The target is a STAS/SEC14 domain-containing protein from Cytophagales.

Target sequence: MTHYPKECLKDVKVYFEIEAAADNDWITVHWQGFQKIERSKAGMLKELEVIKATGRTKVLNYNTAIKGPYPVGIDKWIAEEWLPKAASLGLKHAATIVSSNIFASLSAEQTEMAFDGGITYKNFEDEGAAIRWLSSV

Starting nanobody, numbered sequentially along its chain: QVKLQESGGGLVQPGGSLRLSCASSVPIFIFNRMGWYRQAPGKQRELVAGITSLGRTKYADSVKGRFTISRDDAKNTVFLQMNSLTTEDTAVYYCNARSVLFGQVREYWGQGTQVTVSS

In silico complex, binder last:
């Protein structure tokens, strides 16, 4: 499986970290600190670069270290630009580990989403559950 | 910007029907749920109907069998078909959408559309 060495993005502090390690078949992403539209887009564009470079079809996001409110308006860009490109590059599954309070606010029917191009997205509270799911697909 | 715009409200006689629409300025498949809430004067806002991105629906007991929520992803629109209306259905109806991408909750609300059921 093609690897990708750990890479970080930062302004003052690291806000995004990505790696495709030898011991699994997904791309691991850690989001940290306050997220602005510019930071979120830069990290997501790096995800596309790593998907293309590795050919991996799975992403595991760790979002438990994000602070503050999420950037307003990024959902339009995700829907219109990022998701179509990710699908064309072969992304099939994305898992996101979220904090317990965010996860508790979701019903079971609201933890999974399916997008055009065959991408399945799931939110998880438990890291083990996320890893088991990504290993099973 | 994500915007939700309701339409289809108005005055209707008891026993009549209305169809509400909620148009989104972005593709609605990015919301893990959308739905309709209503608020009558002097009362708290209550859930009327919800629909998930996978098409699963939920209804308040007071509207089951009379109201139907649906979605048309090609039109970026969610609908509420309201049949057999009674004066108890009089309220402002609000569209709601919720996204959890990037692991944070974002909620969007429309401005509301008035439904009045009266003789």

All structures and binding effects here come from computation rather than experiment.

## Design 1

What does S53L/R98Y/Y108N do to the starting nanobody? Its S53 grazes target E112, M113 and A114, while R98 and Y108 hydrogen-bond to target S105 and D75, respectively.

Predicted affinity is far lower. No reliable pose emerges, so contacts cannot explain the drop.

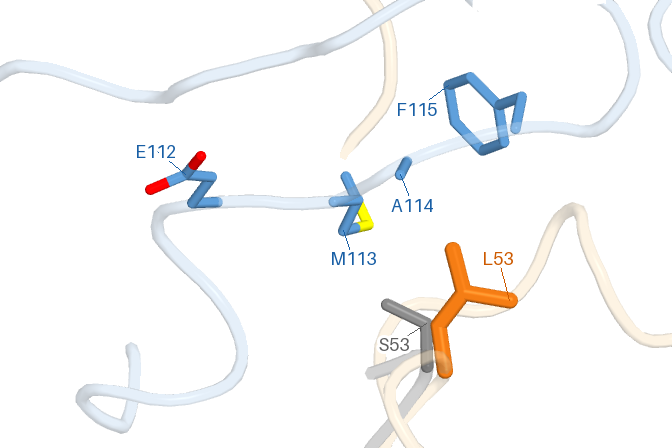
S53L near target E112, M113, A114 and F115, with the old side chain gray, the new one orange and target residues blue. The close-ups each come from a single predicted structure, whose polar contacts are dashed; some don't hold up in repeat predictions, and the text doesn't count them.

## Design 2

How does V100Y/L101M fare in CDR3, where V100 rests against target L106 and L101 against target Y121?

The pair is predicted to diminish binding. The pose is uncertain, but tyrosine may be too bulky for valine's place.

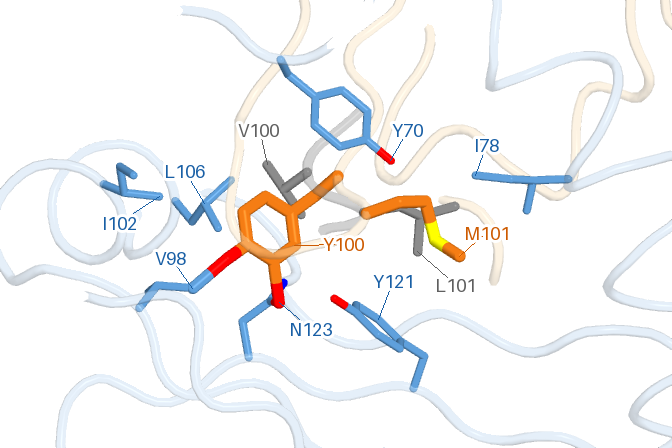
V100Y/L101M with target Y70, L106 and Y121.

## Design 3

What follows from S53I/F102W? Binder S53 makes only glancing contact, whereas F102 nestles among target W31, M44, Y70, I74 and I78, its backbone hydrogen-bonding to target N63.

Predicted binding is weaker, with no dependable placement. Tryptophan might overfill this hydrophobic pocket, though S53I could also be responsible.

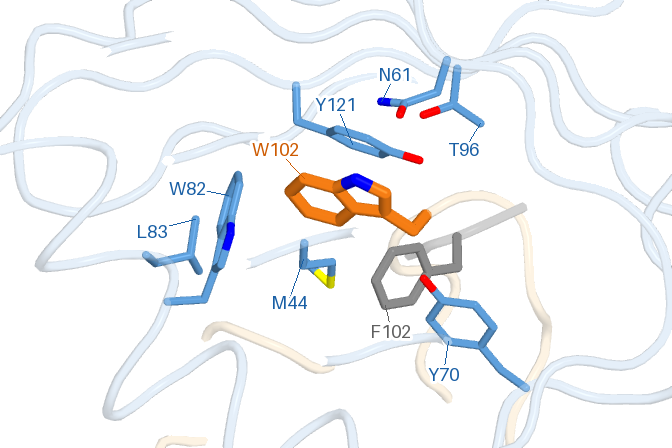
F102W among target M44, Y70, W82 and Y121.

## Design 4

How does S53R/G103F affect two lightly engaged positions? Binder S53 lies beside target M113, and G103 skims target N63, T96, V98, I102 and Y121.

The change is computed to be strongly unfavorable. New contacts are unresolved, but light contact need not mean room for large side chains.

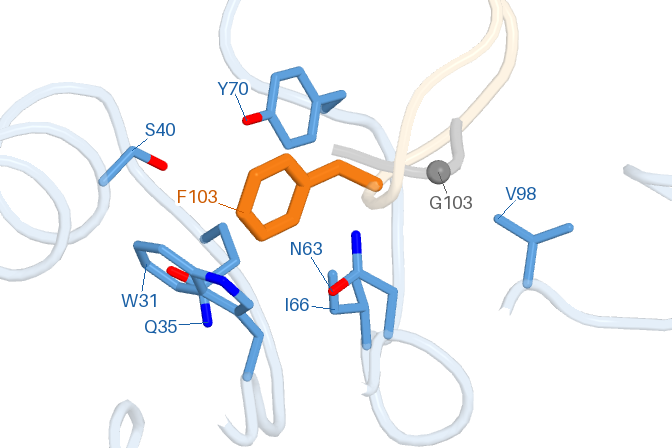
G103F laid onto the earlier pose, near target W31, N63 and Y70.

## Design 5

What about P27Y/V105Q? In CDR1, P27 leans on target A79 and E80, while V105 in CDR3 brushes target I102 and S105.

This design is far inferior by the score, and its position is unclear. Losing proline's rigidity could loosen CDR1.

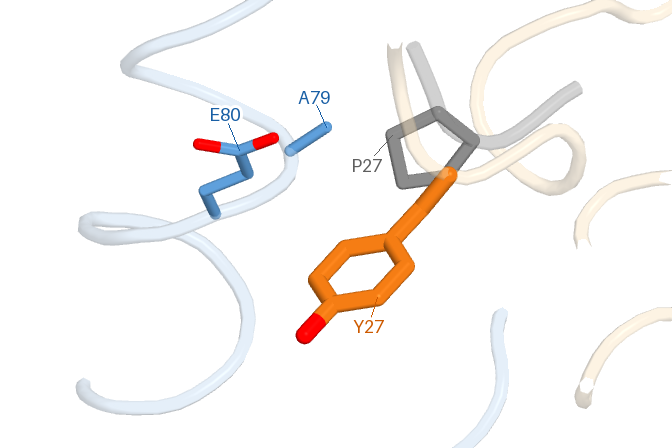
P27Y beside target A79 and E80.

## Design 6

What happens when V100F/L101Y puts rings where the binder's aliphatic side chains meet target L106 and Y121?

Predicted affinity is lower than for the running best, still the starting nanobody. Crowding would fit both this and Design 2, but no trustworthy pose confirms it.

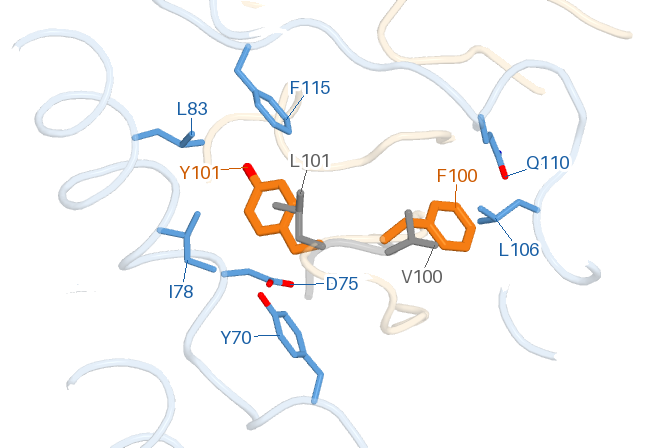
V100F/L101Y with target Y70, I78, L106 and F115.

## Design 7

How does N32Y/R98F/L101A compare? Binder N32 hydrogen-bonds to the backbone of target Q110 and touches M113, R98 bonds to target S105, and L101 meets target Y121.

The combination is computed to be unfavorable, and its contacts are undetermined. Added bulk or the loss of leucine's hydrophobic surface could contribute.

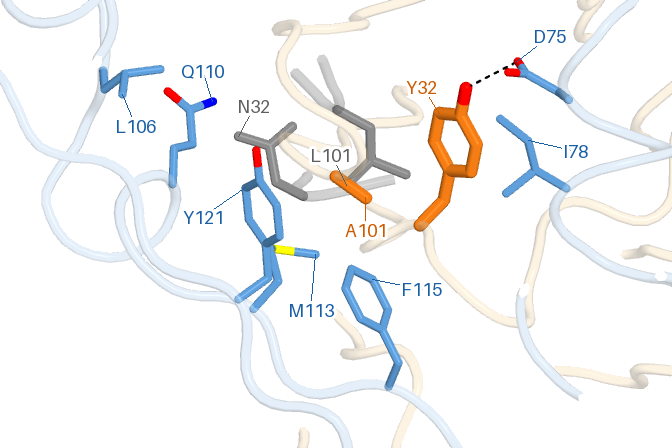
N32Y/L101A near target Q110, M113 and Y121.

## Design 8

What comes of N32P/R56S/Q104E? Binder N32 bonds to target Q110, R56 lies against target E109, and Q104 hydrogen-bonds to the target backbone at G68 and Y70.

Predicted binding is much weaker, without a settled pose. Proline cannot donate asparagine's hydrogen bond and may distort CDR1.

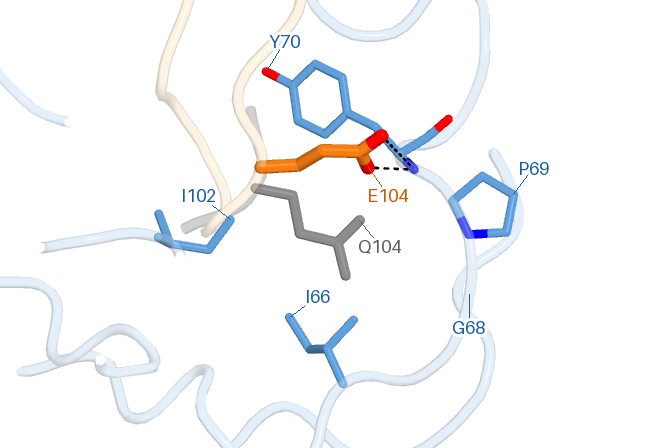
Q104E beside target G68, P69 and Y70.

## Design 9

Where does F29M/S53Y/G103H lead? Binder F29 presses against target A79 and F115, while S53 and G103 only skirt the target.

These mutations are predicted to diminish binding sharply. The geometry is uncertain, but enlarging positions 53 and 103 together echoes Design 4 and suggests limited space.

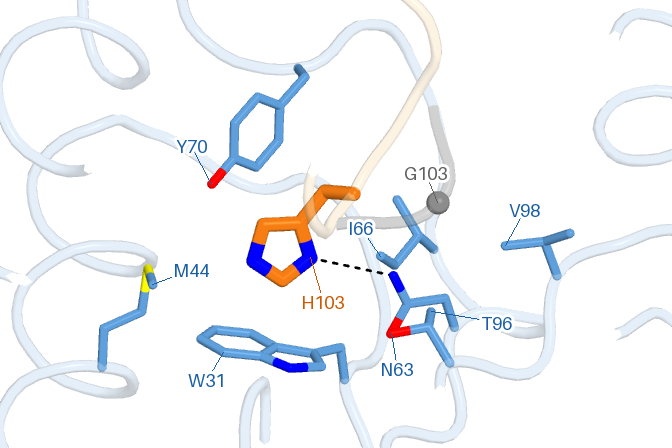
G103H among target W31, N63, I66 and Y70.

## Design 10

What is the effect of P27F/F102W/G103Q? Binder P27 contacts target A79 and E80, F102 occupies the hydrophobic pocket, and G103 sits near target N63.

The design is inferior by the score and cannot be placed reliably. Every mutation adds bulk, so a poorer fit is plausible.

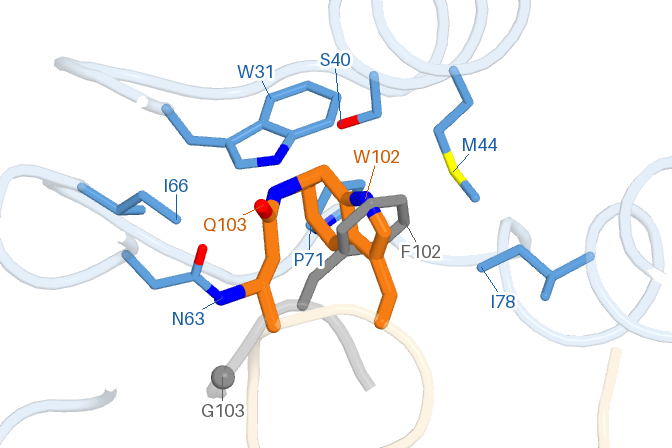
F102W/G103Q with target W31, M44, N63 and I78.

## Design 11

How does the chemically conservative I30L/R33K/L54V perform? Binder I30 touches target D75 and A79, R33 meets target Q110, and L54 meets target E112.

Predicted affinity is lower. L30 keeps the same partners, but K33 hardly reaches Q110 and V54 has no lasting contact. Binder F29 also loses target A79, and R98 loses a hydrogen bond to target S105. The shorter side chains at 33 and 54 may lack the necessary reach.

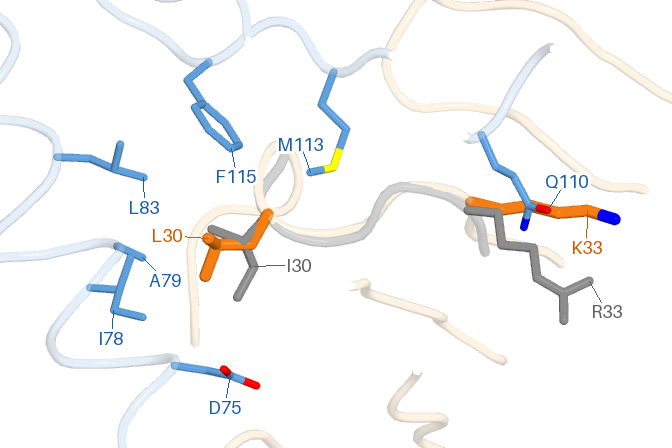
I30L/R33K near target D75, A79 and Q110.

## Design 12

What does R98M/Q104G/V105L do in CDR3? R98 hydrogen-bonds to target S105, Q104 bonds to the target backbone at G68 and Y70, and V105 grazes target I102 and S105.

The trio is predicted to boost binding greatly and becomes the running best. The new residues touch only lightly: M98 near target S105, L106 and Q110, G104 near target Y70 and I102, and L105 beside valine's former neighbors.

The gains appear elsewhere. Binder N32 adds contact with target L106 and a hydrogen bond to N123, and binder R33 bonds to the backbone of target S105, although F102 loses its bond to target N63. An uncharged methionine and a flexible glycine may let the loops settle differently, but no single mutation can be credited.

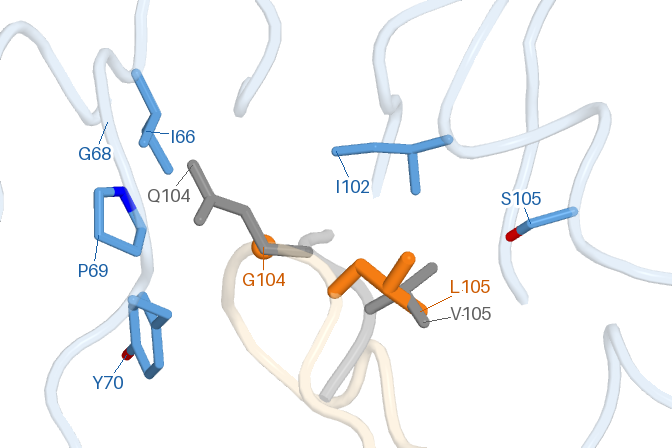
Q104G/V105L with target G68, Y70, I102 and S105.

## Design 13

How does the new running best respond to N32P/G103N/R106E? Its N32 engages target L106, Q110, M113 and N123, G103 brushes target N63 and Y70, and R106 touches Y70 and forms a salt bridge with target D75.

Predicted binding is far weaker. N103 meets target I66 and Y70, and E106 meets target P69 and Y70, but the salt bridge is gone. P32 disengages, binder R33 loses its bonds to target S105 and Q110, and L54 leaves target M113. A disrupted CDR1 network and a negative charge near D75 are likely costs.

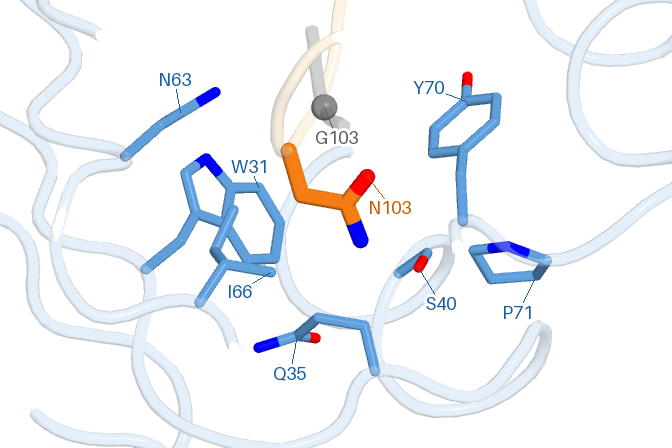
G103N beside target N63, I66 and Y70.

## Design 14

What results from I30W/L101P? Binder I30 rests on target D75 and A79, and L101 now contacts target F115 and Y121.

The pair is computed to be highly unfavorable, leaving no credible pose. Tryptophan may crowd the target helix, and proline may bend CDR3 out of shape.

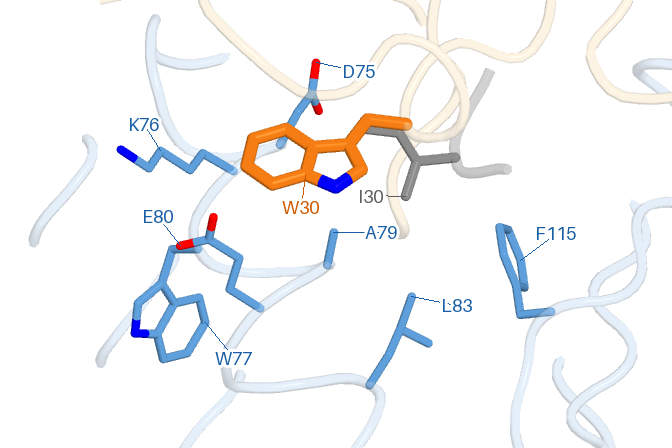
I30W near target D75, K76, A79 and L83.

## Design 15

How does F29L/R106K turn out? Binder F29 lies against target F115, while R106 touches target Y70 and pairs with the charge of D75.

Predicted affinity is higher, and both mutations are kept. L29 contacts target F115 and D116, while K106 retains Y70 without the salt bridge. Binder S99 gains hydrogen bonds to target Y70 and D75, and the L101 backbone gains one to Y70. Meanwhile, L101 loses target F115, and F102 loses target I78 and W82. The new hydrogen bonds may outweigh these losses.

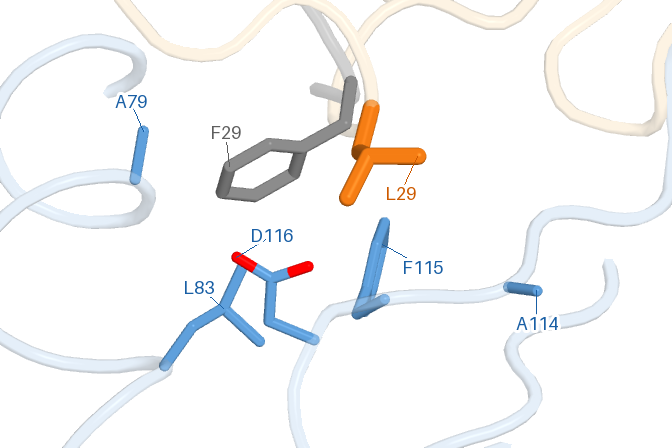
F29L with target A79, F115 and D116.

## What the target wants

The best design overall is Design 15, carrying F29L/R98M/Q104G/V105L/R106K, with predicted binding far stronger than at the start.

Final sequence: QVKLQESGGGLVQPGGSLRLSCASSVPILIFNRMGWYRQAPGKQRELVAGITSLGRTKYADSVKGRFTISRDDAKNTVFLQMNSLTTEDTAVYYCNAMSVLFGGLKEYWGQGTQVTVSS

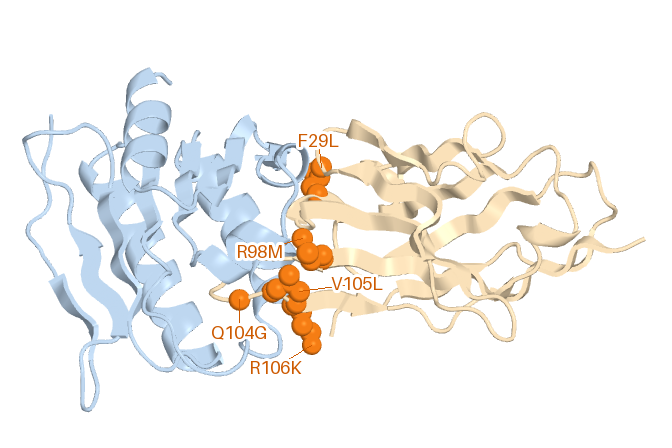
The final complex, with the target pale blue, the binder pale orange and mutated side chains as orange spheres.

The predictions favor a hydrophobic CDR3 tip: F102 among target W31, M44, Y70 and I74, with aliphatic V100 against target I102 and L106, and L101 against target I78 and Y121. Polar binder residues surround it. N32 and R33 hydrogen-bond to target Q110, S99 to target Y70 and D75, and Y108 to D75. Binder P27, L29, I30 and L54 add nonpolar packing.

They also favor M98, G104 and L105 as a set, and L29 with a positive K106, even at the cost of existing polar contacts. They disfavor designs with larger residues at 53 or 103, aromatics at 27, 98 or 100, tryptophan at 30 or 102, proline at 32 or 101, or glutamate at 104 or 106. Each of these was tried alongside other mutations, so the individual warnings remain inferences.